# Reading a minibinder interface on a bacterial formyltransferase

The target is a bacterial phosphoribosylaminoimidazolecarboxamide formyltransferase, possibly a single domain of it: MFPVRRALLSVTDKTGLAEFGKGLRELNVELLSTGGTAKALRDAGIDITEVSDYTGFPEMLDGRVKTLHPKIHGGILGIRDNQAHVSTMAKHGIEPIDMVVVNLYAFAKTVARPGCTLEDAIENIDIGGPTLIRAAAKNNRFVAVVTDPSDYPEVLKEMQARKGSVSRKTSLELACKAFCSTSSYDANICEYLTGVTSHK

The starting design is a 78-residue minibinder: GLMEEFKKRLRELEKWFNEEAENAETIEEIEEAMVKAYFEAFVFIKDKGLDPKDPEVSEALEEFLAKLLKKAQELIFR

The site includes a target loop bearing F57, P58, M60 and L61, a stretch from R64 to H73, and nearby H92. It continues across I122, I125 and I127 to the positively charged R134 and K138. The binder faces it mainly with helices 2 and 3.

Every structure and binding effect described here is computed rather than measured. Each variant is made from the incumbent, the best design so far, and compared with it.

## The target surface from F57 to P70

The binder's E62 rests against target M60 and L61 and hydrogen-bonds to the backbone of that leucine. So if I introduce E to G at position 62, does binding go down?

Yes, predicted binding drops, and the starting design remains the incumbent. The variant cannot be placed reliably on the target. Glycine has no side chain to supply the packing or the hydrogen bond, and its flexibility may also loosen helix 3.

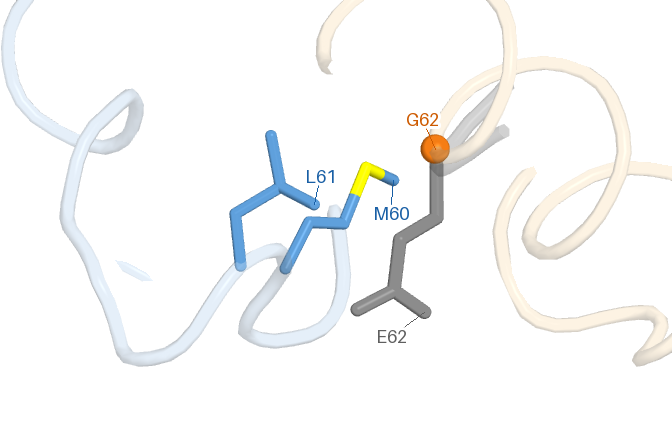
E to G at position 62, with the old side chain in gray, the new residue in orange, and target M60 and L61 in blue. These views use one predicted model apiece and draw its polar contacts as dashes; the discussion ignores those that don't recur across predictions.

On helix 2, the binder's Y38 lies against target L68, H69 and P70. True or false: Y to L at position 38 would boost the binder's affinity?

False; computed affinity falls sharply, and the bound arrangement becomes uncertain. Leucine is hydrophobic, but it probably cannot cover this patch as a longer, flat aromatic side chain does.

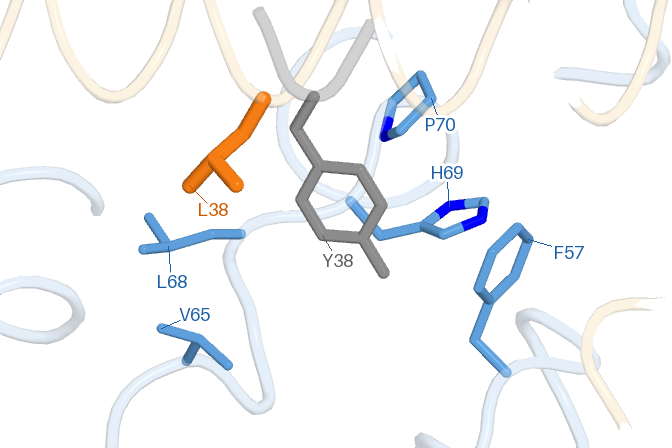
Y to L at position 38, shown with target F57, V65, L68, H69 and P70.

The binder's loop residue P52 touches target F57, while its E62 meets target M60 and L61. Would a variant with P to W at position 52 and E to W at position 62 hurt the binder's grip?

Yes, it is expected to weaken binding greatly, and no dependable complex emerges. Losing the glutamate's hydrogen bond, relaxing the loop and crowding the interface are all plausible causes, but this variant cannot separate the two mutations.

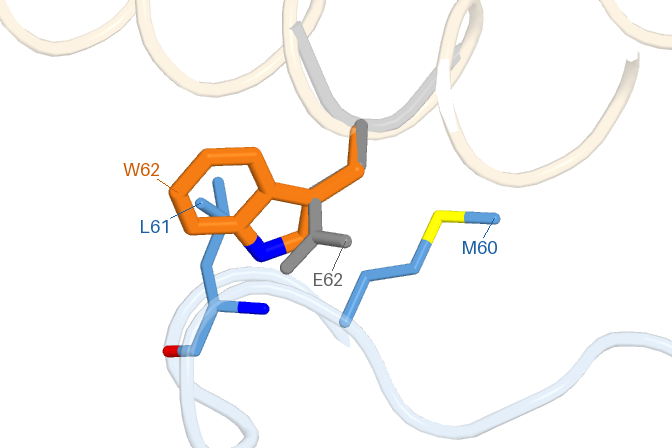
E to W at position 62 beside target M60 and L61, with the variant overlaid on the incumbent's pose.

The binder's small A66 also touches target L61. What's the binding verdict on A to W at position 66?

Unfavorable: predicted binding is much weaker. With no trustworthy placement to inspect, the cause is unsettled, though tryptophan's broad, fused rings may be the wrong shape for this space.

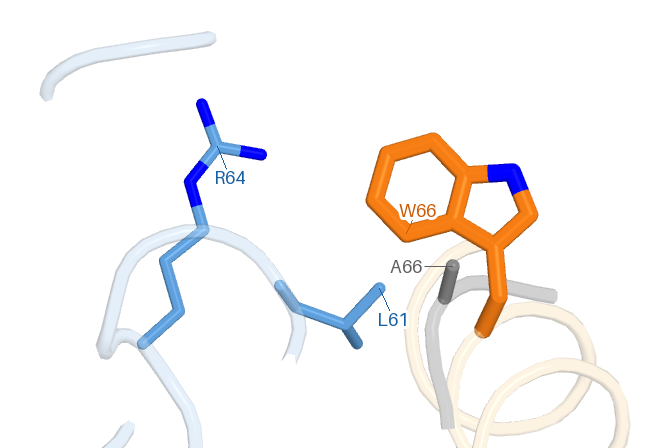
A to W at position 66, near target L61 and R64.

The incumbent still has E62, with its packing against target M60 and L61 and its hydrogen bond to the loop backbone. If I introduce E to I at position 62, does binding go down?

Yes, it drops steeply in the prediction, leaving the binder's position in doubt. Isoleucine might seem suited to two hydrophobic neighbors, but its side chain cannot form a hydrogen bond. Together with the glycine variant, this suggests that glutamate's reach and polar tip both matter.

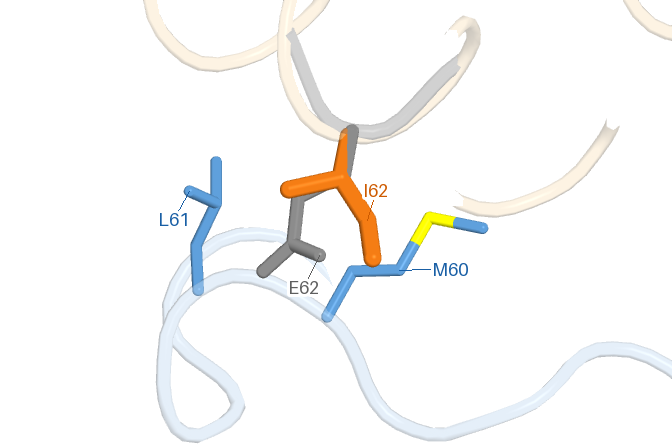
E to I at position 62, superimposed on the incumbent's pose next to target M60 and L61.

## Around target L68, I122 and I127

The binder's M34 leans on target I127. True or false: M to F at position 34 would boost affinity for the target?

True, predicted affinity goes up, and this variant becomes the incumbent. F34 packs against target L68, where a rigid ring may fill hydrophobic space better than flexible methionine. Other contacts shift too: binder I27 meets target D186, and binder Q73 touches target I127 and hydrogen-bonds to the backbone of I125. Meanwhile, binder E31 loses its hydrogen bond to target T131, and binder F77 leaves target I125. The benefit may therefore extend beyond the ring itself.

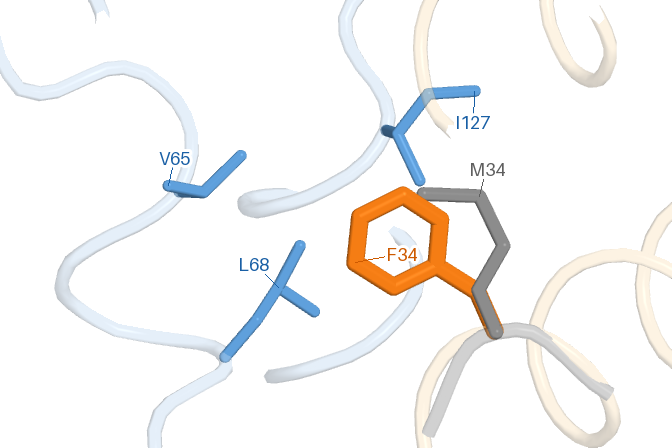
M to F at position 34, among target V65, L68 and I127.

The binder's E74 only grazes target I122. Would E to Y at position 74 hurt the binder's grip?

No, modelled binding holds about steady. Tyrosine makes fuller contact with target I122, but extra packing here apparently adds little, and the incumbent keeps E74.

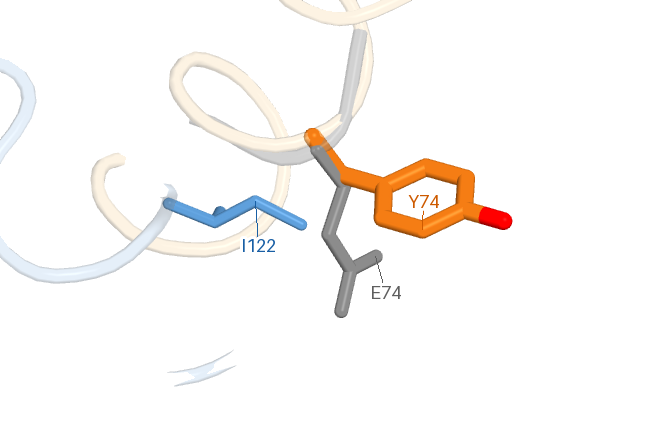
E to Y at position 74, next to target I122.

The binder's L69 sits against target R64 and I127. What's the binding verdict on L to I at position 69?

Indifferent: no real change is predicted, so L69 stays. Isoleucine still touches target I127 and trades R64 for V65. The two equally sized hydrophobic side chains seem to do comparable work.

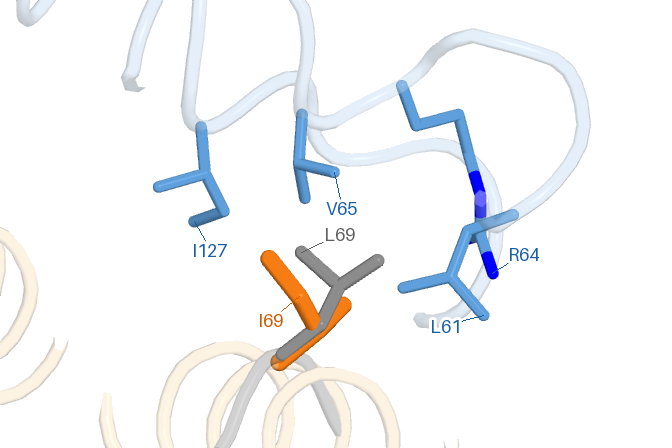
L to I at position 69, with target L61, R64, V65 and I127.

## The target's P58 loop and its neighbors

In the incumbent, S58 makes only light contact with target P58 and M60. So if I introduce S to L at position 58, does binding go down?

Yes, computed binding drops. Leucine packs against both target residues, and binder L65 also reaches target M60, so the contacts alone do not explain the loss. One possibility is that accommodating the larger side chain strains the fit along the loop.

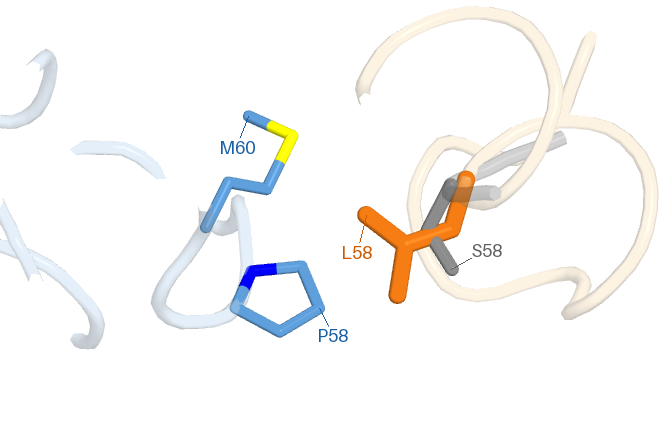
S to L at position 58, facing target P58 and M60.

That leaves the binder's S58 skimming target P58 and M60. True or false: S to A at position 58 would boost affinity?

False; predicted affinity stays roughly level, and the mutation is not carried forward. Alanine touches the loop just as lightly. Farther away, binder Q73 gains a hydrogen bond to the backbone of target I122, and binder F77 meets target A121 and I125, without a clear benefit. Small size seems more important at position 58 than serine's hydroxyl.

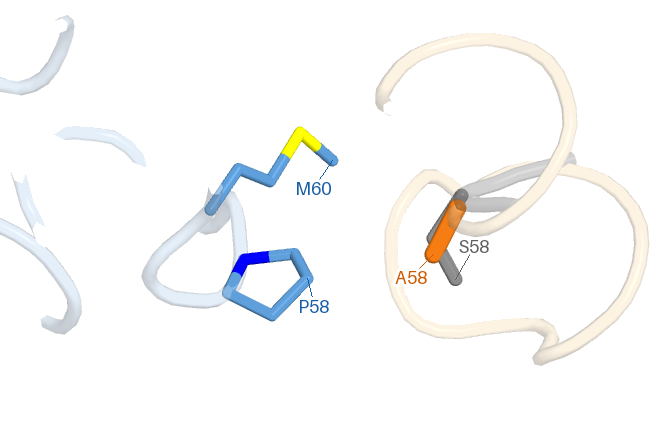
S to A at position 58, facing target P58 and M60.

The binder's F42 nestles among target F57, H69, P70, K71 and H92, while its S58 brushes target P58 and M60. Would combining F to Q at position 42 with S to F at position 58 hurt the binder's grip?

Yes, binding is predicted to be far weaker, and the new contacts cannot be read with confidence. One mutation removes a well-surrounded aromatic ring, and the other adds bulk where leucine is already unfavorable. Either or both could be responsible.

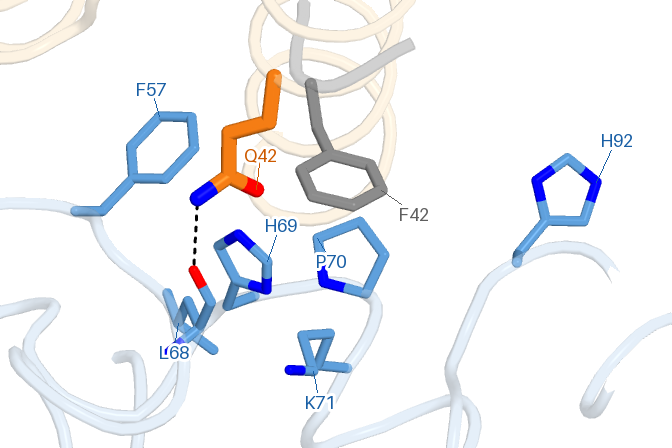
F to Q at position 42, amid target F57, L68, H69, P70, K71 and H92.

The binder's A66 still rests on target L61. What's the binding verdict on A to Y at position 66?

Indifferent: computed binding is about the same, and alanine stays. Tyrosine keeps the contact with target L61, and binder K70 gains a salt bridge to target E123. Position 66 can thus hold a large residue, which suggests that tryptophan's difficulty lies in its particular shape or greater width.

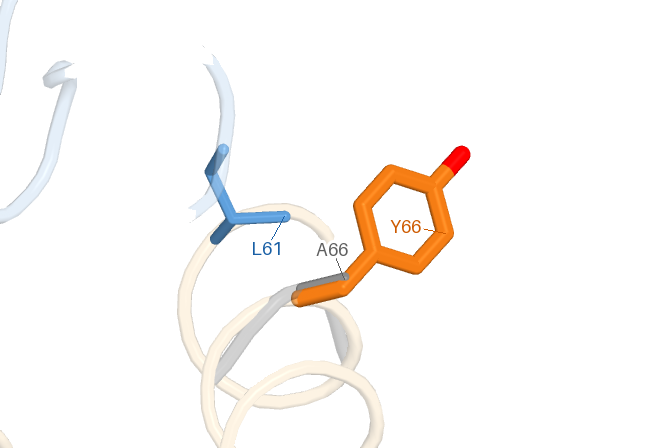
A to Y at position 66, beside target L61.

## The target backbone from I122 to I127

The incumbent's Q73 lies against target I122, E123 and I127 and hydrogen-bonds to the backbones of E123 and I125. If I introduce Q to I at position 73, does binding go down?

Yes, predicted binding falls a long way, and no convincing bound arrangement is found. Despite the surrounding isoleucines, this part of the target presents polar backbone groups. Glutamine's amide can pair with them, whereas a hydrocarbon side chain probably leaves them without a partner.

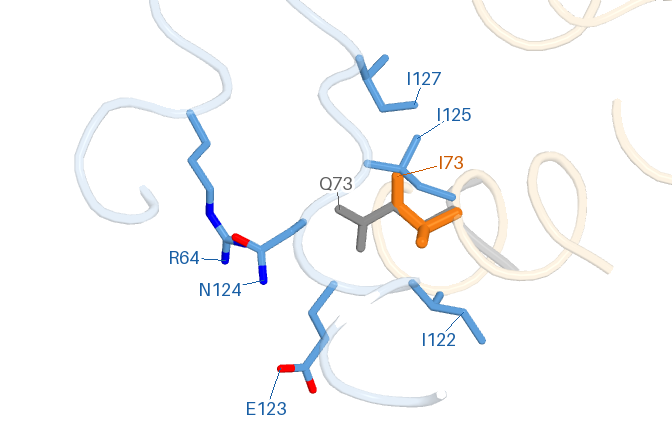
Q to I at position 73, overlaid on the incumbent's pose with target R64, I122, E123, N124, I125 and I127.

## Helix 2 and the target's histidines

The ring of binder F42 touches target F57, H69, P70, K71 and H92. True or false: F to L at position 42 would boost affinity?

False; modelled affinity goes down sharply, and the complex is too uncertain to interpret. This mutation isolates position 42 and suggests that hydrophobicity alone is insufficient there. Phenylalanine's broad face probably suits the cluster of target rings better than a short, branched side chain.

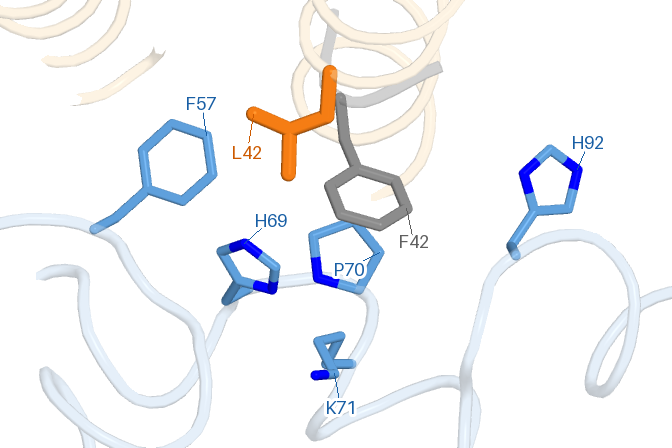
F to L at position 42, surrounded by target F57, H69, P70, K71 and H92.

One helical turn along, the binder's K46 hydrogen-bonds to the backbone of target H92. Would K to Q at position 46 hurt the binder's grip?

No, it is predicted to improve it, and the new incumbent carries both F34 and Q46. Glutamine retains the backbone bond, adds a hydrogen bond to the histidine's side chain, and packs against it. A neutral amide that can both donate and accept hydrogen bonds may suit histidine better than lysine's charged tip.

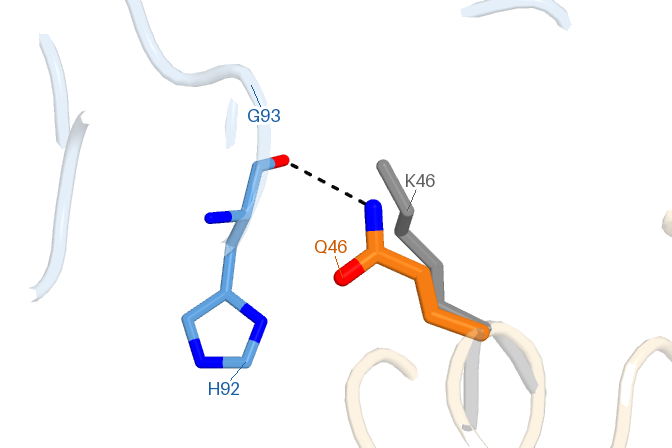
K to Q at position 46, near target H92 and G93.

The binder's V35 contacts target H73. What's the binding verdict on V to F at position 35?

Indifferent: expected binding hardly changes, so V35 remains. Phenylalanine reaches target L68 and T131 as well as H73, binder E31 regains its hydrogen bond to target T131, and binder L65 meets target M60. However, binder I27 and F39 lose their packing against target D186 and P70, respectively, and the salt bridge from binder E28 to target K138 disappears. The gains and losses plausibly cancel.

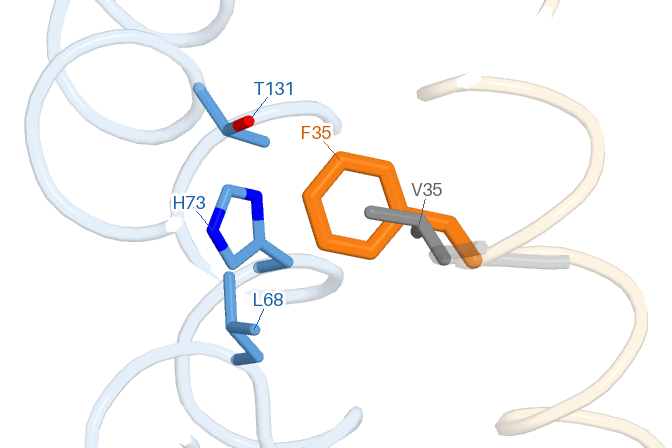
V to F at position 35, with target L68, H73 and T131.

## Helix 3 near target I122

The binder's E74 is just within reach of target I122, and its F77 lies against target L118, I122 and L193. So if I introduce E to R at position 74 and F to V at position 77, does binding go down?

No, predicted binding goes up, and both mutations are kept. R74 forms a salt bridge with target E119, V77 retains contact with target I122 and L193, and distant binder K53 now touches target G56. Placing a positive charge near the target's glutamate is a plausible benefit, and valine may fit its patch more easily. Neither mutation is tested alone, so the credit cannot be assigned.

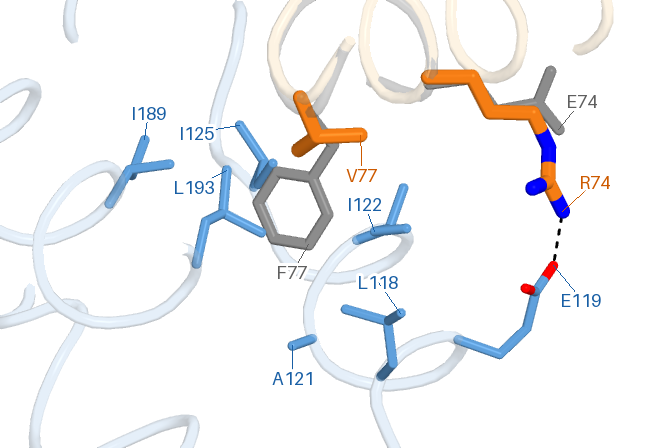
F to V at position 77 and E to R at position 74, with target residues including L118, E119, I122 and L193.

## The whole interface

The best design overall carries M to F at position 34, K to Q at position 46, E to R at position 74 and F to V at position 77. It is predicted to bind far better than the start, and its interface is modelled with confidence.

Its sequence is: GLMEEFKKRLRELEKWFNEEAENAETIEEIEEAFVKAYFEAFVFIQDKGLDPKDPEVSEALEEFLAKLLKKAQRLIVR

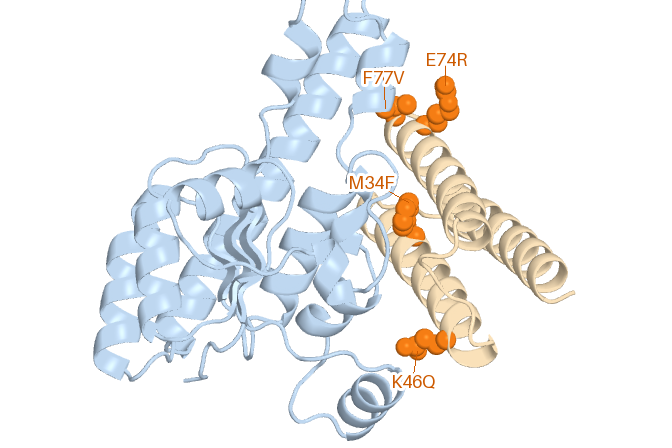
The whole final complex, with the target in pale blue, the binder in pale orange, and side chains that differ from the start as orange spheres.

What does this target want from a binder? On helix 2, the predictions favor aromatic side chains at positions 34, 38 and 42, covering the target from L68 and P70 across to F57 and H92. They also favor polar side chains that reach the target's backbone: glutamate at binder position 62 for target L61, glutamine at 73 for target E123 and I125, and glutamine at 46 for target H92.

Around that core, binder E28, E31 and E32 pair with target R134 and K138, although no variant mutates them. Arginine at binder position 74 and valine at 77 are favored as a pair. Position 58 does best with a small residue, and position 69 accepts either leucine or isoleucine.

The predictions argue against leucine in place of the rings at binder positions 38 and 42, against giving up the hydrogen-bonding side chains at 62 and 73, and against bulk at 58 or tryptophan at 66. Extra contact alone is a poor guide: phenylalanine at 35 and tyrosine at 74 both touch more of the target without improving computed binding.